Side-chain swaps in a minibinder against an Acidipropionibacterium Abi-like protein

The target was an Abi-like protein from Acidipropionibacterium, possibly a single domain of it.

Target sequence: MPNPVPALDAAQAVRWLSAPRYRRYLRVAADDHTLAMETYMWNSRVAAAGIVDVGHLEIAIRNAYDRELSRRYPEWAVDPQSALFQLEQGVQRARAQQHRRNQASLARLSDAKRGLSSRPTHAEVVAVLTFGFWSTLTVGERAPTIWNPILHRAFPKGTGRARVHGLVTSVVKFRNRLAHNEPVFSTRTGLENRLAEVRVLFELIDPDAYFYVAGHSTLGAALDSCPISGLTSATGID

Starting 71-residue binder: MKRLSKDELQDAIINAIIYGNNALLKALLDAHSKDEIKEAFDYGMDEEEMKGFYEYLKEDLPDYYEKYKDI

The predicted pose of the binder on its target:
Amino acid sequence: MPNPVPALDAAQAVRWLSAPRYRRYLRVAADDHTLAMETYMWNSRVAAAGIVDVGHLEIAIRNAYDRELSRRYPEWAVDPQSALFQLEQGVQRARAQQHRRNQASLARLSDAKRGLSSRPTHAEVVAVLTFGFWSTLTVGERAPTIWNPILHRAFPKGTGRARVHGLVTSVVKFRNRLAHNEPVFSTRTGLENRLAEVRVLFELIDPDAYFYVAGHSTLGAALDSCPISGLTSATGID
Amino acid sequence: MKRLSKDELQDAIINAIIYGNNALLKALLDAHSKDEIKEAFDYGMDEEEMKGFYEYLKEDLPDYYEKYKDI
């Protein structure tokens, strides 16, 4: 038999969650403390399921990008002579901005290597780079040095850079909101739109992987378990 | 002259800045409303990119900086 779940009163909930966060759940629960706490725990289940699904997309992006980058710049994550993050084009101001982005990318590589062995392999370094690292590769100021010569090949012919970058940045922000357990029913989150963006980006980068992940996703079941009717509907979220 | 989508407009503006094409940048800014330019930039541009746009206008096209500094 499972152990009974201990009760948590409103003062304890305020101490744990802070007053503003507790009140947000109390408000959607029509001042029912038990329902507010059930809704908070439901939000955590949705956030966890969403993080898993977005994590699969992150892996698809990482490996598709590395495949294209490595074709042009073999061993770019570990080769100190690689020109990948030395590329600059345009007028002096543009090159200065690209230089700053290149230095940030190199710093991210250095940080990743410090967490690994004394001589990490390319694959080991690539595997630990954050979503934030990959998302900066499609910024507009890097279009002439990274997107145009290389990364456009990770997407179907005719896919625009700004569209891809908009999707990637939206997904990164969404992943961060899930990781912070922010309310999925908030209009700022825009859950239905965020999930559509995840699907579109995943289908652009690797449609076979998308359909496999969609068949295993627990996000739909988590959403269906909402204790408040209509909380995640399009109303006020769109 | 063909109307650009928000992602085409973002790319065109950024490319004009990268290569210092002020004639093209003026033409793009003159052909679109502030709302259209804001929509193009809301389409994934980060704070660093927005700062770069404002600094470019401030130094290279100051009359346009005054028009667009509040986007």
């Amino acid at each position: 038999m499972p152990n009974p779940v201990p009760a948590l009163d409103a003062a304890q909930a305020v101490r744990w969650l802070s007053a503003p966060r507790y009140r947000r759940y109390l408000r959607v629960a029509a001042d029912d403390h038990t329902l507010a706490m059930e809704t908070y725990m439901w939000n955590s289940r949705v956030a966890a399921a969403g993080i898993v699904d977005v994590g699969h997309l992150e892996i698809a992006i990482r490996n598709a990008y590395d495949r294209e980058l490595s074709r042009r710049y073999p061993e770019w994550a570990v080769d100190p002579q690689s020109a990948l993050f030395q590329l600059e084009q345009g007028v002096q101001r543009a090159r200065a901005q690209q230089h700053r982005r290149n230095q940030a990318s190199l710093a991210r590589l250095s940080d990743a290597k410090r967490g690994l062995s004394s001589r990490p392999t390319h694959a080991e370094v690539v595997a630990v780079l954050t979503f934030g690292f990959w998302s900066t590769l499609t910024v507009g100021e890097r279009a002439p040095t990274i997107w145009n010569p290389i990364l456009h090949r990770a997407f179907p012919k005719g896919t625009g850079r700004a569209r891809v970058h908009g999707l990637v940045t939206s997904v990164v922000k969404f992943r961060n909101r899930l990781a912070h357990n922010e309310p999925v029913f908030s209009t700022r989150t825009g859950l239905e739109n965020r999930l559509a963006e995840v699907r579109v980006l995943f289908e652009l980068i690797d449609p076979d992987a998308y359909f496999y992940v969609a068949g295993h996703s627990t996000l739909g079941a988590a959403l269906d378990s909402c204790p408040i009717s209509g909380l995640t509907s399009a109303t006020g979220i769109d | 002259m063909k109307r650009l989508s928000k992602d085409e407009l973002q790319d065109a503006i950024i490319n004009a800045i990268i290569y210092g094409n002020n004639a093209l940048l003026k033409a793009l800014l003159d052909a679109h409303s502030k709302d259209e330019i804001k929509e193009a930039f809301d389409y994934g541009m980060d704070e660093e990119e927005m700062k770069g746009f404002y600094e470019y206008l401030k130094e290279d096209l100051p009359d346009y900086y005054e028009k667009y500094k509040d986007i």

The largely helical site comprised target residues Q89–R101, V139–P144 and G160–K173, with arginines in the first and last stretches. All structures and binding effects described here were computed, and none was measured. Each trial modified the current lead, initially the starting binder, and was compared with it.

Trial 1. The binder was modified through I14L, D46E and E49M, and its predicted affinity fell sharply. In helix 1, L14 only grazed target G140, against which I14 had rested. Loop residue 46 exchanged a salt bridge with target R101 for contacts with V139 and H165. In helix 4, M49 met target E141 but lacked the glutamate's V139 contact and hydrogen bond to the G140 backbone. The loss could not be assigned to one swap.

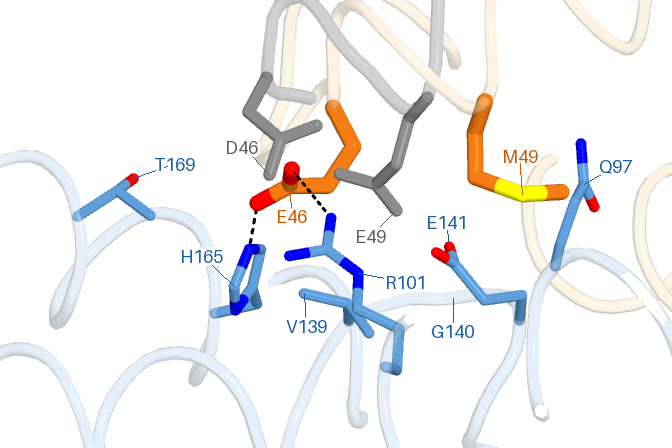
E49M and D46E near target R101, V139, G140 and H165, with old side chains gray, new ones orange and target residues blue. The close-ups each come from a single predicted structure, whose polar contacts are dashed; the description keeps to bonds found in a majority of the models.

Trial 2. For the loop swap G44L, the predicted binding was greatly weakened. The glycine backbone had hydrogen-bonded to target H165, whereas leucine found no lasting partner, and binder Q10, Y43 and E48 also lost contacts. Glycine can adopt backbone angles unfavorable to leucine, so a disturbed loop may have shifted the binder.

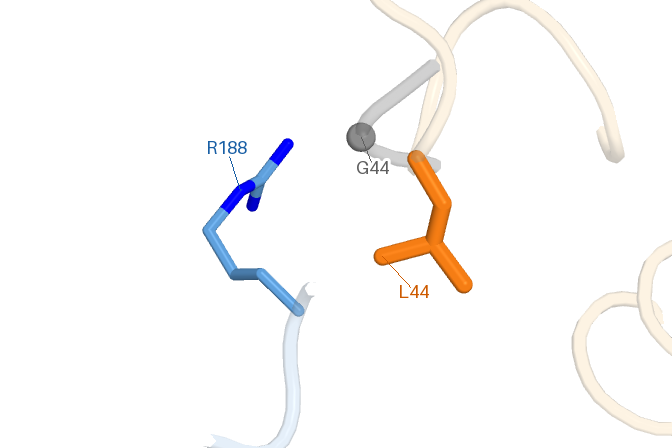
G44L with target R188, the old binder superimposed on the new pose.

Trial 3. With E49N, modelled binding deteriorated. Asparagine hydrogen-bonded to target E141 instead of engaging V139 and the G140 backbone. Shorter and uncharged, it probably suited that backbone less well than glutamate did.

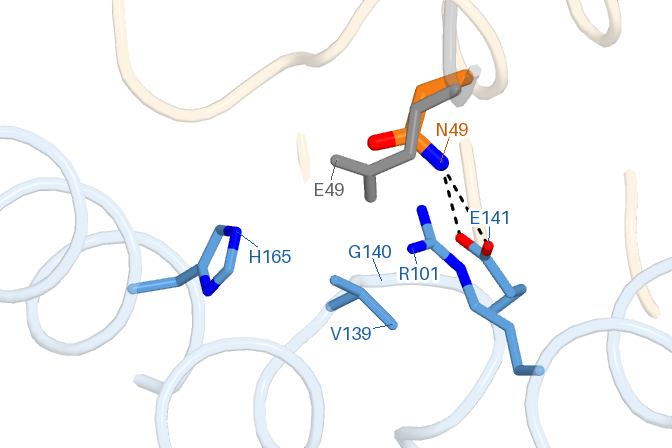
E49N beside target V139, G140 and E141.

Trial 4. The E55G variant brought no appreciable predicted gain or loss, and the lead was retained. Neither residue at this helix 4 position made a persistent target contact, which likely explained the tolerance.

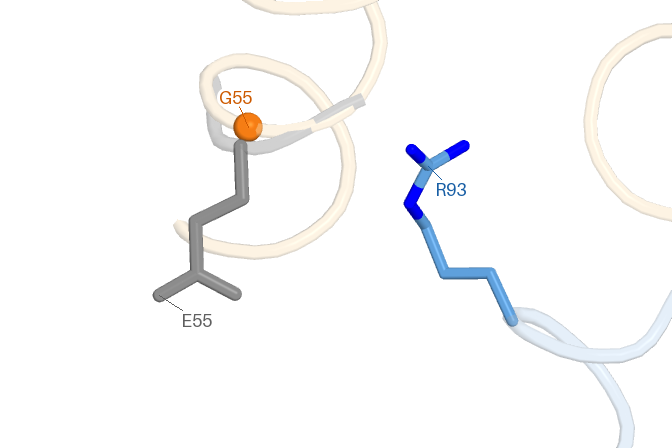
E55G with target R93.

Trial 5. Computed affinity after E49Q and E55K was much reduced. Q49 hydrogen-bonded to target H165 but gave up V139 and G140, while position 55 remained out of contact. Since glutamine preserves glutamate's length, the charge at 49 may have mattered, although the added lysine could also have been unfavorable near the target's arginines.

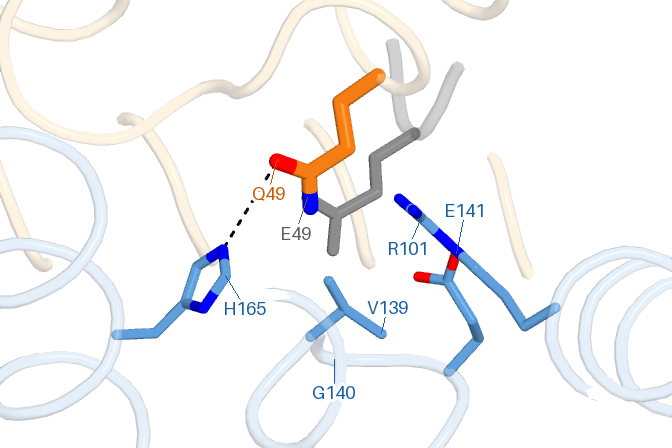
E49Q near target V139, G140 and H165.

Trial 6. The Y43Q variant was predicted to be the stronger binder and became the current lead. In helix 3, tyrosine had lain against target A162 and R163. Glutamine kept the A162 contact and added a hydrogen bond to that residue's backbone, though the contacts alone did not establish the cause of the gain.

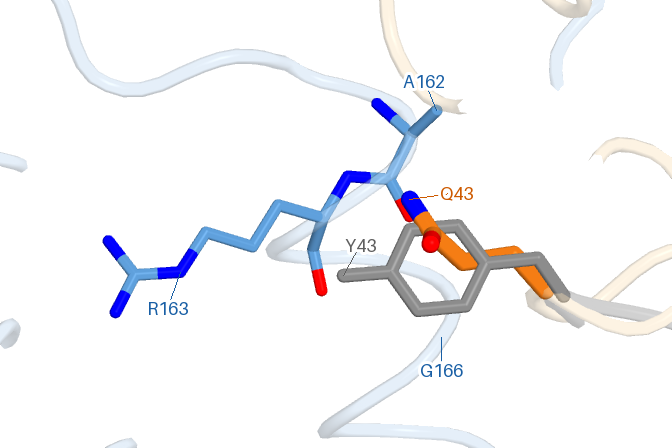
Y43Q beside target A162 and R163.

Trial 7. The swaps D46A, Y56W and E59D lowered predicted affinity steeply. A46 could not form the salt bridge to target R101. In helix 4, W56 added target V91 to its R93 contact, and D59 still paired with R93. Binder G44 and E48 lost their bonds to target H165 and R100, while D7 and E49 gained backbone hydrogen bonds. Removing the acid at 46 was a plausible cause, but was not tested alone.

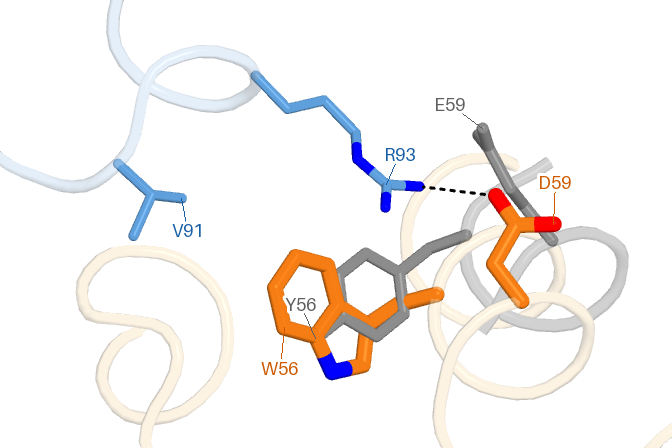
Y56W and E59D with target V91 and R93.

Trial 8. For Q43I, predicted binding was essentially unchanged, and glutamine stayed in the lead. Isoleucine touched target A162 without the hydrogen bond. This suggested that the bond was dispensable, or that nonpolar contact could replace it.

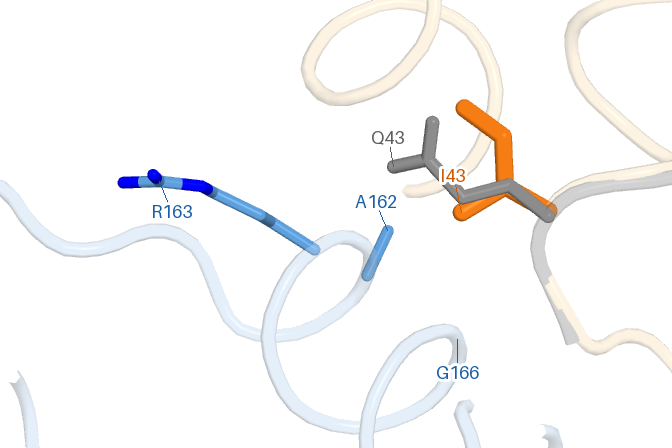
Q43I beside target A162.

Trial 9. With G52F and D60E, both in helix 4, modelled binding improved, and the pair was carried forward. Glycine had only brushed target Q97, whereas phenylalanine lay against R93, A94 and Q97. E60 lacked the aspartate's salt bridge to R93 in this model. Binder E48 shifted from target R100 to R101, and E49 gained a hydrogen bond to H165 while approaching the like-charged E141. The ring filling vacant space was the likeliest source of the gain, although the swaps were not separated.

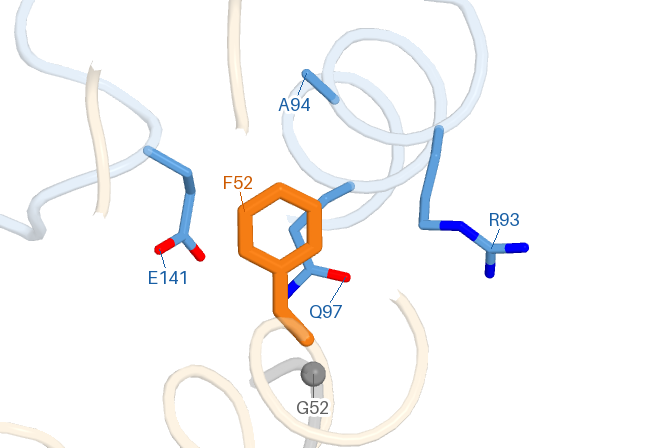
G52F against target R93, A94 and Q97.

Trial 10. The variant with Q10L, Q43F and E59I was predicted to bind better and became the current lead. In helix 1, L10 kept the contact with target A162 but lost a hydrogen bond to R161. F43 exchanged its backbone hydrogen bond for nonpolar contact with target A162 and R163, and I59 rested against R93 without a salt bridge. Binder D7 gained hydrogen bonds to the backbone of target R161 and A162, while G44 lost its bond to H165. Better nonpolar packing or the repositioned D7 may have helped, but no single swap could be credited.

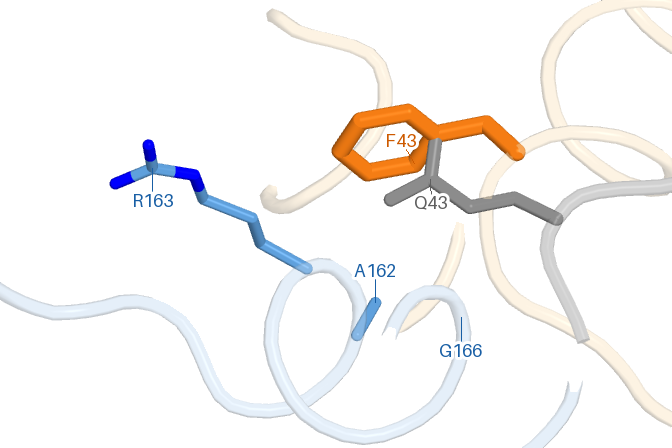
Q43F beside target A162 and R163.

Trial 11. Computed affinity after E48W was greatly reduced. This helix 4 glutamate had formed a salt bridge with target R101, whereas tryptophan lay against R100 and R101 without offering a countercharge. Binder D7 also lost its backbone hydrogen bonds to target R161 and A162. The arginines apparently favored an acid over a large ring.

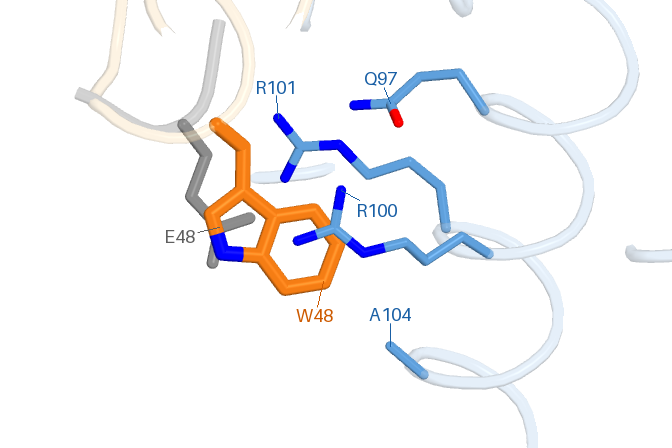
E48W with target R100 and R101.

Trial 12. The Y19A, F43Q and E48A variant was predicted to be much the weaker binder. In helix 1, A19 lost the tyrosine's hydrogen bond to target Q89 and its contact with G90. Q43 merely skimmed target G166, A48 could not pair with R101, and binder D7 again lost two backbone bonds. Several anchors went together, leaving their individual worth unresolved.

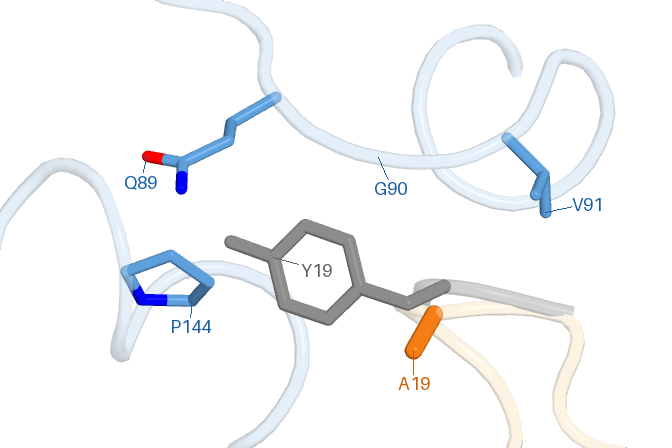
Y19A near target Q89, G90 and V91.

Trial 13. Through I59F the binder gained a ring, and its predicted affinity held about steady, so isoleucine was kept. Both side chains rested against target R93, and the added bulk found no further partner.

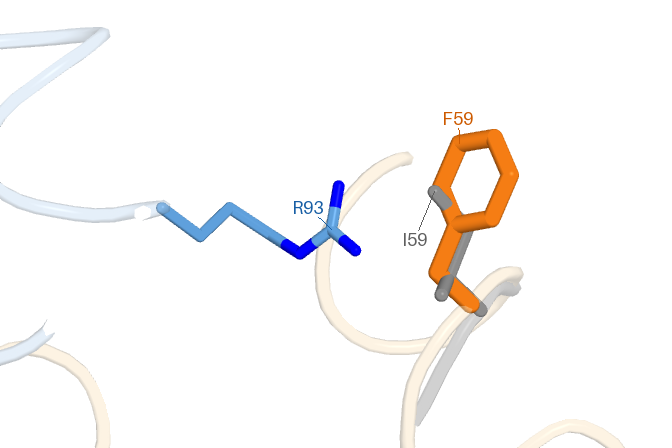
I59F beside target R93.

Trial 14. For D11W, E48Q and E49W, predicted binding was severely weakened. The swaps removed three acids, which had engaged target R161, R101 and the G140 backbone with H165, respectively. The variant could not be placed reliably on the target, so its contacts were unknown. Lost charge and added bulk may both have contributed.

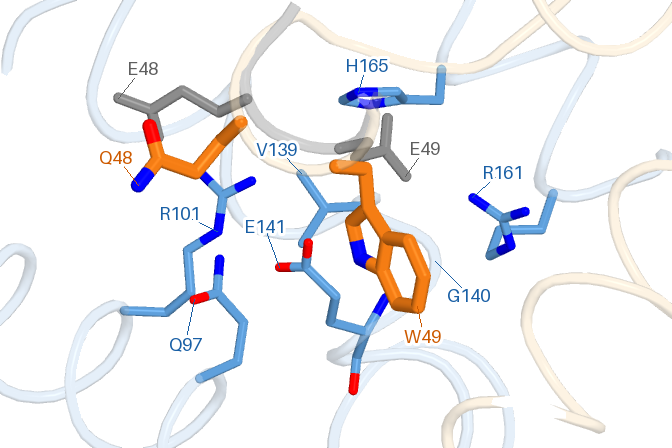
E49W and E48Q near target R101, G140 and H165, the variant superimposed on the earlier design's pose.

Trial 15. With D7H, E48D and E49Q, modelled binding deteriorated sharply, and the binder's placement was again uncertain. D7, in helix 1, had hydrogen-bonded to the backbone of target R161–R163, while E48 had held R101, and E49 had held G140 and H165. Retaining a shorter acid at 48 did not rescue the combination, but the individual effects were unknown.

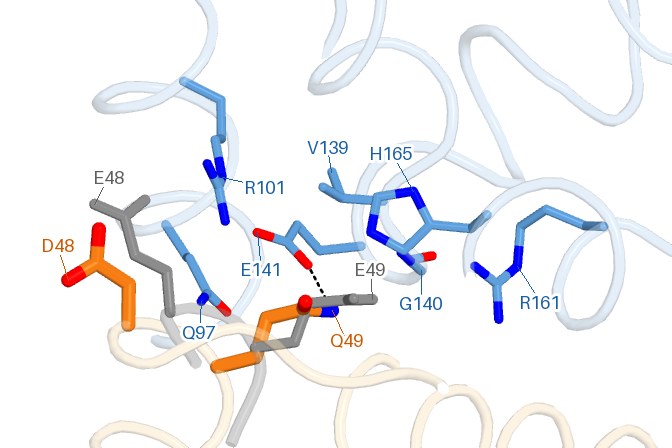
E49Q and E48D near target R101, G140 and H165.

The best design was that of trial 10, carrying Q10L, Y43F, G52F, E59I and D60E. It was predicted to bind far better than the starting binder, with a confidently modelled interface.

Final sequence: MKRLSKDELLDAIINAIIYGNNALLKALLDAHSKDEIKEAFDFGMDEEEMKFFYEYLKIELPDYYEKYKDI

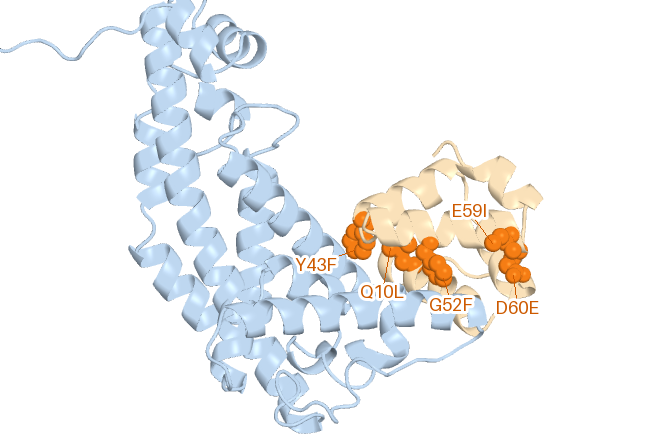
The final complex, with the target pale blue, the binder pale orange and side chains differing from the start as orange spheres.

Overall, the predictions favored acidic anchors combined with nonpolar packing. The best-supported anchors were binder E48, opposite target R101, and E49, at the G140 backbone and H165; every variant that altered either fared worse. The final model also placed binder D7 against the R161–R163 backbone, D11 with R161, D46 with H165 and E60 with R93, although none was tested alone. Nonpolar binder residues covered the remaining surface: L10 and F43 at target A162, I14 and I18 around G140–P144, and F52, Y56 and I59 along R93. Binder I18 and Y19 added hydrogen bonds to target V91 and Q89. Positions 43, 55 and 59 tolerated some variation. The predictions argued against replacing the loop glycine at 44 with a bulky residue, removing the anchoring acids, or exchanging them for large aromatic rings.